The ribbon-helix-helix CopG domain-containing protein from Actinomycetes posed a problem of mixed chemistry. Its site ran along helices where aliphatic side chains and methionines lay among charged groups, and ended at a loop tryptophan. A binder had to cover the nonpolar surface while accommodating the charges beside it.

Target sequence: MTQMVVRIDEATERALAHLMELTGLNKSEVVRKTIQEAERQAIIEQVRRQADALREDPKDRAEMLALADEMDSLRAW

Starting 68-residue minibinder: MDIEDLAYEVVKLARSPVESISEEVVEELAKYVIYLLKNSKDLSPEDINILYVILKILKQILKKIKSQ

Predicted structure:
């Protein structure tokens, strides 16, 4: 567990208080969940960007099909 | 587990210290991705490509483990 101290402006303070009201969660829980959800969404968007790039390049698609075949054939699994 | 949850977990695993990563877990995840690619009905083209990205990441993790 890590503690942190940050300075936040008044608008951020009001948003945090409002989230506590809406969710019924305490301050630490709201901060934790907000950061974790933002990280999750950022990760998902990055994967979607990579996937979109595959769709636009037939060479990448061929490489991914070969990868699936390679991983399947290497199954010591 | 849905495909986005799987993507999230695999990315988080890739960011973990390599010594904490179980090769067996990575192999099980790769097997599951391949299973979805082969057996799921109604996968969208987007979902298929997400699964390929996940598989690429899993291969990268395995390479990192085996280079230790």
């Amino acid at each position: 567990m890590t503690q942190m101290v940050v300075r936040i402006d008044e608008a951020t303070e009001r948003a945090l208080a409002h989230l506590m009201e809406l969710t019924g969660l305490n301050k630490s829980e709201v901060v934790r969940k907000t950061i974790q959800e933002a990280e999750r969404q950022a990760i998902i968007e990055q994967v979607r960007r990579q996937a979109d790039a595959l769709r636009e390049d037939p060479k990448d698609r061929a490489e991914m099909l070969a990868l699936a075949d390679e991983m399947d054939s290497l199954r010591a699994w | 587990m849905d495909i986005e949850d799987l993507a999230y977990e695999v990315v988080k695993l890739a960011r973990s210290p390599v010594e904490s990563i179980s090769e067996e877990v990575v192999e099980e995840l790769a097997k599951y991705v391949i299973y979805l690619l082969k057996n799921s009905k109604d996968l969208s083209p987007e979902d298929i490509n997400i699964l390929y990205v996940i598989l690429k990441i899993l291969k990268q993790i395995l390479k990192k483990i085996k280079s230790q």

All structures and effects on binding were computational predictions, not measurements. Each variant was built on the best design so far, called the parent, and edits always refer to binder residues.

Binding was evaluated for E4Y with V53F, which were predicted to hurt it. In binder helix 1, tyrosine replaced a salt bridge to target R48 with packing and a hydrogen bond. In helix 3, phenylalanine kept target V47 and Q50 but lost A51. Either the missing charge or the bulkier ring could have been responsible.

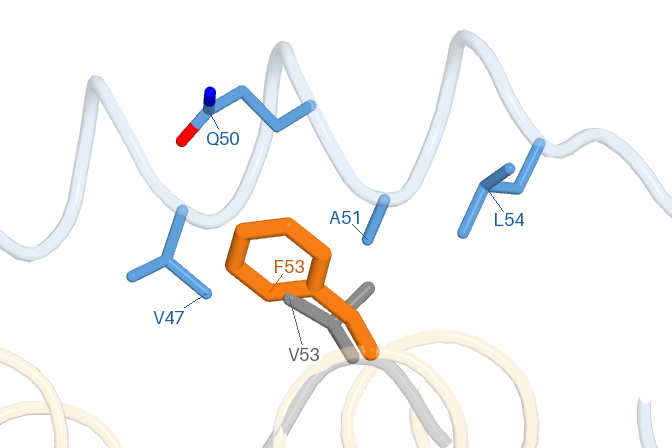
V53F beside target V47, Q50, A51 and L54, with the old side chain gray, the new one orange and target residues blue. Only one of the repeated predictions is pictured each time, with dashes for its possible hydrogen bonds; the description keeps to bonds found in a majority of the models.

Given A7Y, I50V, Y52L and L55I, predicted binding dropped sharply. Binder Y7 added target I43, V50 settled against target V47, L52 added target R61, and I55 kept the partners of the original leucine. These contacts did not explain the loss, and the parent stayed.

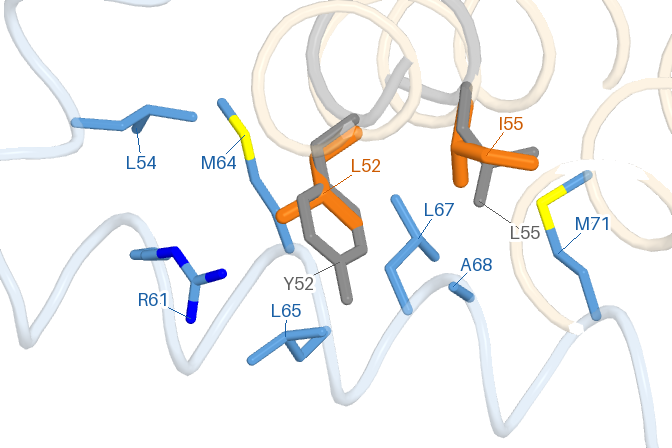
Y52L and L55I with target R61, M64, L65, L67, A68 and M71.

Predicted affinity for V11L with E27N was compromised. Binder L11 reached target V47 as well as I43, and N27 in helix 2 met target R75 as well as W77. Elsewhere, binder Y52 traded target L65 for L67 and binder K56 left target M64, so the local gains may have disturbed the seating of helix 3.

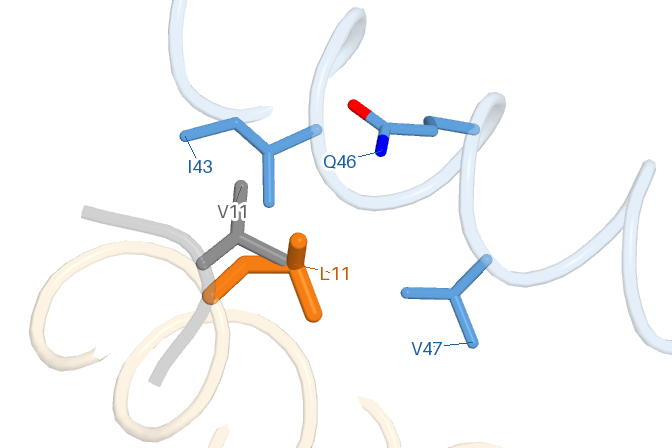
V11L with target I43, Q46 and V47.

The call for Y52L with K56R was that predicted binding went up. In helix 3, leucine retained target M64 and L65 and added L54, while arginine stayed against target M64 and formed a salt bridge with D60. An aliphatic side chain in the nonpolar patch, with a charge pair beside it, plausibly outweighed the lost bridge from binder K59 to target E70. Neither edit was isolated, and both entered the parent.

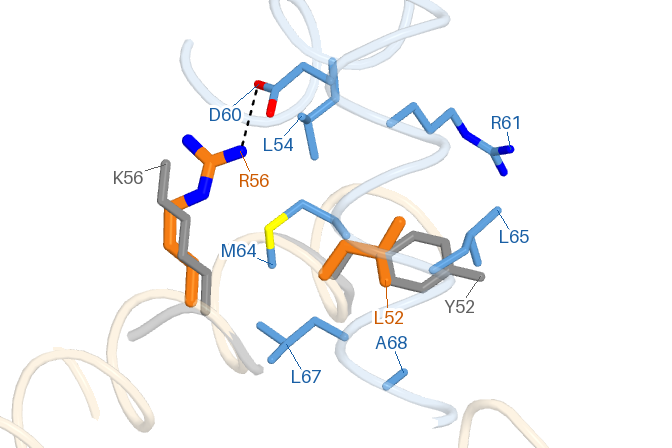
Y52L and K56R with target L54, D60, M64 and L65.

Binding was evaluated for E4P, A30K, I48G and R56K, which together weakened it in the model. Binder positions 4 and 56 lost their salt bridges to target R48 and D60, although K30 gained firmer contact with target M71. Proline and glycine also tend to destabilize helices, so the cost may have been partly structural.

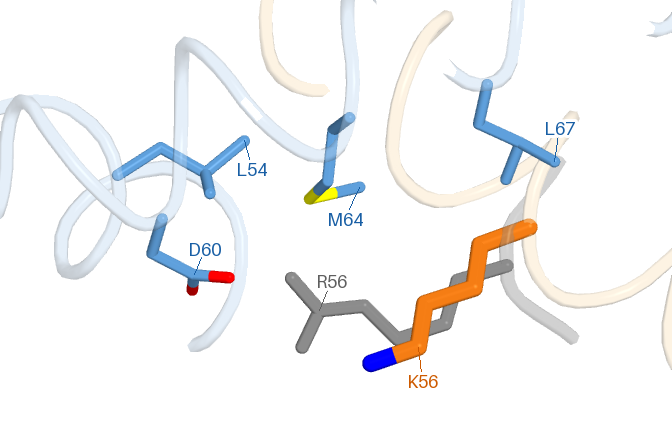
R56K with target D60, M64 and L67.

With E4N, V11A, I50H and R56Q, modelled binding fell steeply. The neutral amides gave up the same two salt bridges, and alanine only grazed target I43, where valine had packed. Histidine made closer contact with target R48 and A51 than isoleucine had, but evidently did not compensate.

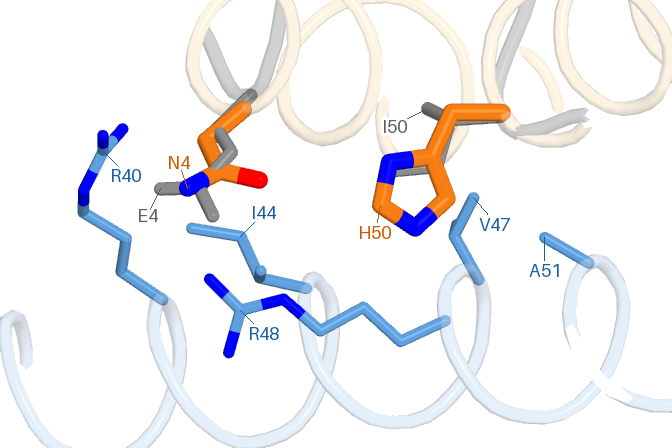
E4N and I50H with target I44, V47, R48 and A51.

Expected affinity for E4D, D5E, K31R and I34L was essentially unaltered. Aspartate preserved the bridge to target R48, suggesting that charge mattered more than length at binder position 4. Binder E5 lost the bridge to target R40 and R31 left target R75, while L34 added target A68 to M71 and D72. Small gains and losses may have cancelled, and the edits were not kept.

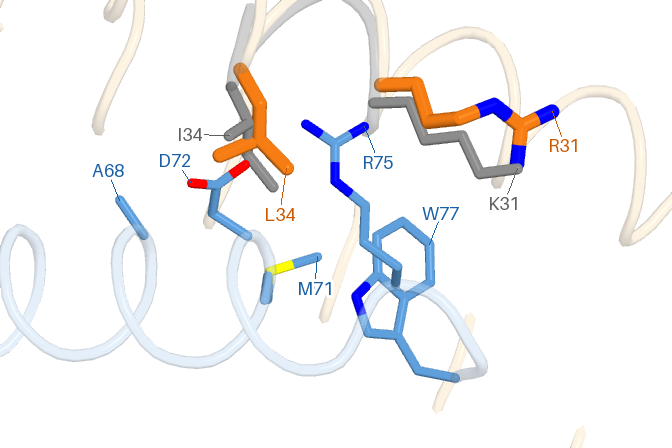
I34L and K31R with target A68, M71, D72, R75 and W77.

For D47Q with V53I, the computed call was flat. Binder position 47 had no lasting target contact in either form. Isoleucine kept the valine's contacts with target V47, Q50, A51 and L54 and added M64, so the extra carbon seemed tolerated. The parent was unchanged.

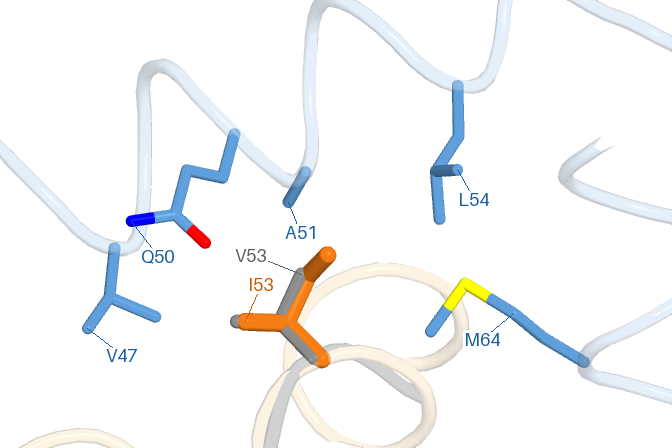
V53I with target V47, Q50, A51, L54 and M64.

Binding was evaluated for D2S, D5E, K31D and N49D, which were predicted neither to help nor to hurt. Binder D31 paired with target R75, and D49 turned a hydrogen bond to target R61 into a salt bridge while losing target L54. Binder E5 again gave up the bridge to target R40, and S2 stayed off the interface. The new charge pairs brought no net benefit and were not carried forward.

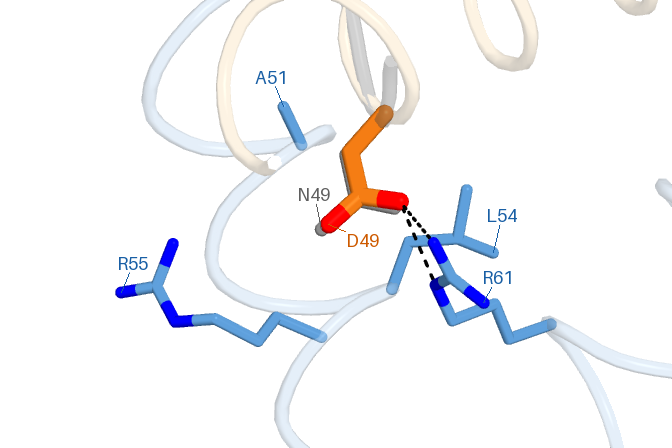
N49D with target A51, L54, R55 and R61.

Given Y8L, V11S, K38N and L55Y, predicted binding dropped far below the parent's. Binder L8 kept target R40 and I43, but S11 nearly lost hold of that isoleucine. Binder N38 offered a hydrogen bond to target D72 in place of salt bridges to D69 and D72. Tyrosine added target L67, though its large, polar-tipped ring may have suited the nonpolar surface poorly.

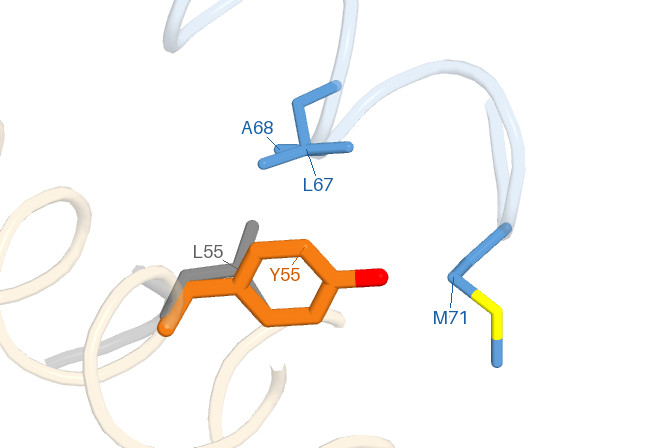
L55Y with target L67, A68 and M71.

Computed affinity for A30L, N49A, L52A and K59N was reduced. Binder A49 lost the hydrogen bond to target R61, A52 kept target M64 but not L54 or L65, and N59 drew back from target L67. Binder L30 remained peripheral. The unedited binder R56 also lost target D60 and M64, suggesting that shortening side chains along helix 3 loosened their neighbours too.

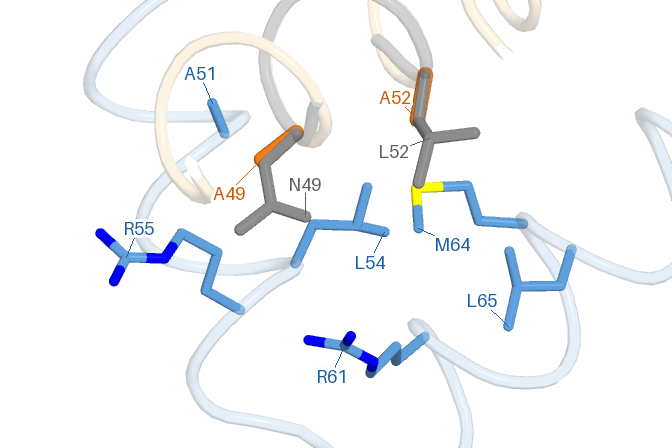
N49A and L52A with target A51, L54, R61, M64 and L65.

The call for E4I with E46R was that modelled binding went down. Both binder glutamates had formed salt bridges with target R48. Isoleucine kept only target I44, while arginine brought a like charge close to target R48. Its new bridge to target D52 apparently could not offset these changes.

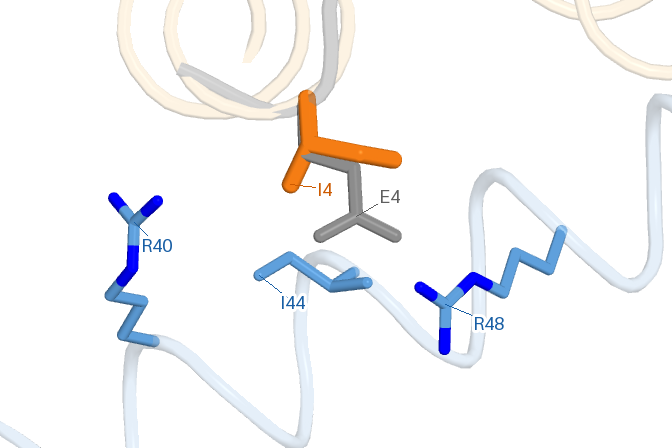
E4I with target R40, I44 and R48.

Binding was evaluated for E27K, I34L, I50M and I57K, which were predicted to help it. In helix 2, K27 gained target W77, and L34 added target A68 and W77. In helix 3, flexible M50 lay against target V47, R48 and A51, which isoleucine had only brushed, and K57 made a new hydrogen bond to target Q50. Broader coverage was a likely reason, though no single edit could be credited, and I34L had earlier appeared in a neutral variant. All four edits passed into the parent.

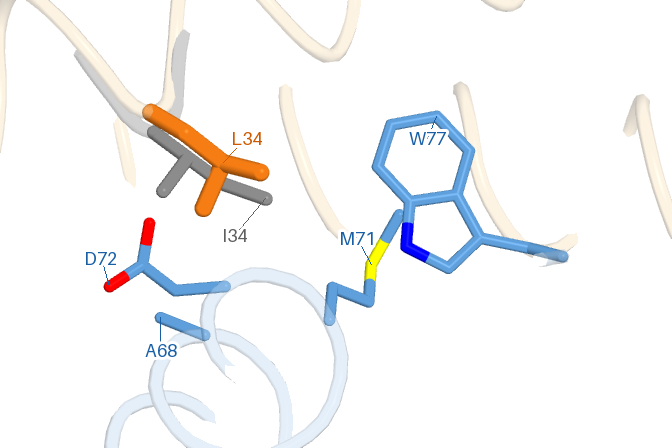
I34L with target A68, M71, D72 and W77.

With M50I, L52V, R56M and L62H, expected binding fell heavily. Binder I50 again only skimmed its patch, V52 lost target R61 and L65 while gaining L54, and M56 could not pair with target D60. Binder position 62 stayed on target W77. Lost reach and charge in helix 3 seemed the likeliest causes.

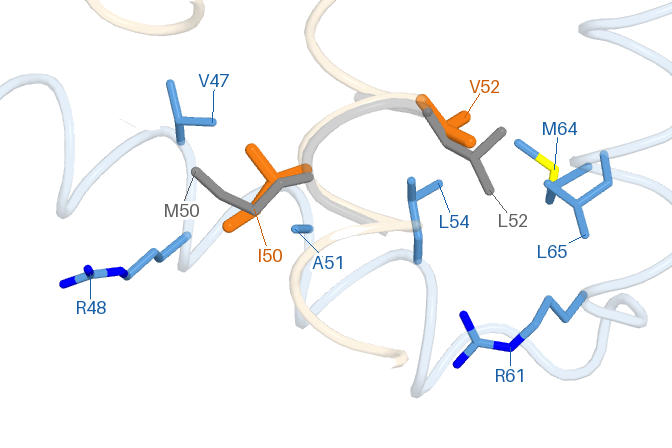
L52V and M50I with target V47, R48, A51, L54, R61, M64 and L65.

Predicted affinity for L34F, M50R, L52K and R56K was severely compromised, and the binder shifted on the target. Binder F34 lost target D72, and R50 lost target R48. Binder K52 left target R61 and L65 for E63 and the D57 backbone, while K56 paired with target E56 instead of D60. Placing charges at two nonpolar packing positions may have driven the rearrangement.

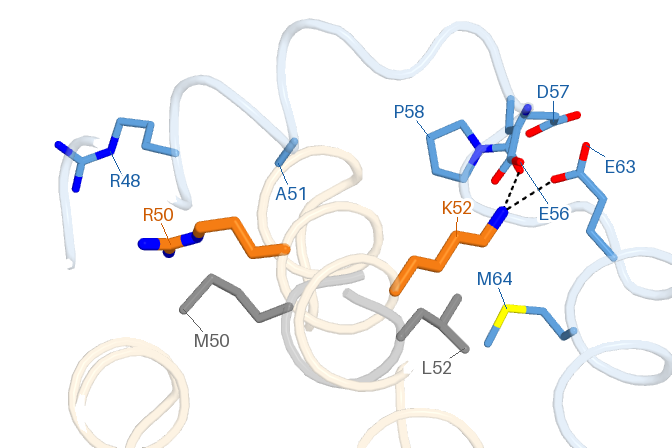
L52K and M50R with target R48, A51, D57, E63 and M64.

For N49Q with K59T, the computed call was weaker binding. Glutamine kept target A51 and L54 but lost the hydrogen bond to R61, perhaps because its longer chain misplaced the amide. Threonine lost target L67 and scarcely reached M71, both of which lysine had covered. Binder L34 also lost target D72 and W77, and the parent was retained.

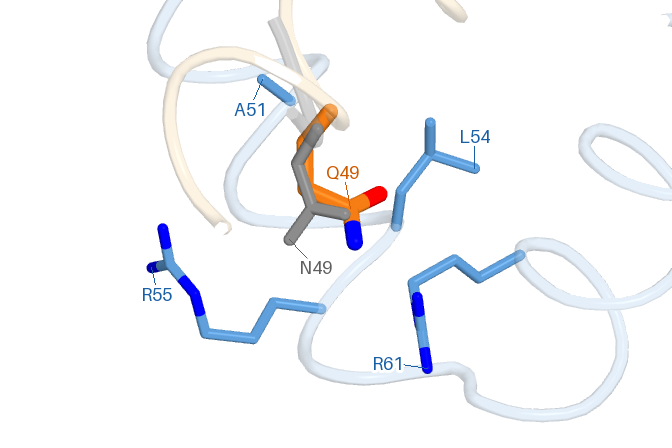
N49Q with target A51, L54, R55 and R61.

The best design carried E27K, I34L, I50M, Y52L, K56R and I57K. It was predicted to bind far better than the start, with a confidently modelled interface.

Final sequence: MDIEDLAYEVVKLARSPVESISEEVVKELAKYVLYLLKNSKDLSPEDINMLLVILRKLKQILKKIKSQ

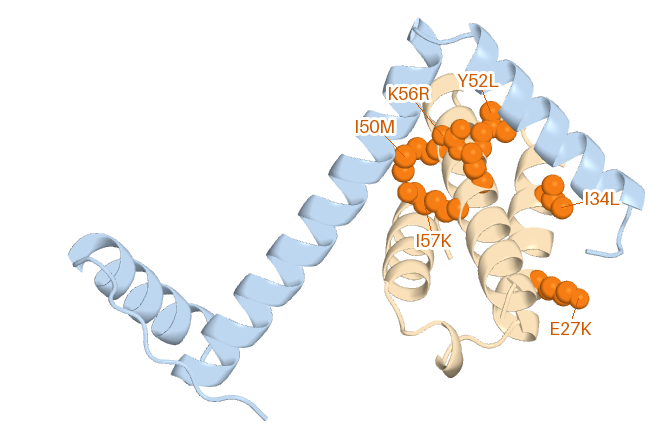
The final complex, with the target pale blue, the binder pale orange and side chains that differ from the start as orange spheres.

Because edits always came in groups, the preferences at each position remained inferences. The predictions favored an aliphatic face on binder helix 3: methionine at 50 and valine or isoleucine at 53 over target V47 and A51, leucine at 52 on target M64 and L65, and leucine at 55 on target A68 and M71. Around it, they favored binder N49 for target R61, R56 for target D60, K57 for target Q50, and a long side chain at 59.

On binder helix 1, they favored an acid at 4 facing target R48, with Y8 and V11 covering target I43. On helix 2, they favored L34 on target M71, K38 paired with target D72, and packing around target W77. They disfavored variants that removed the bridges to target R48 or D60, shortened the packing side chains, put aromatic rings at binder 53 or 55, or placed positive charge at binder 46, 50 or 52.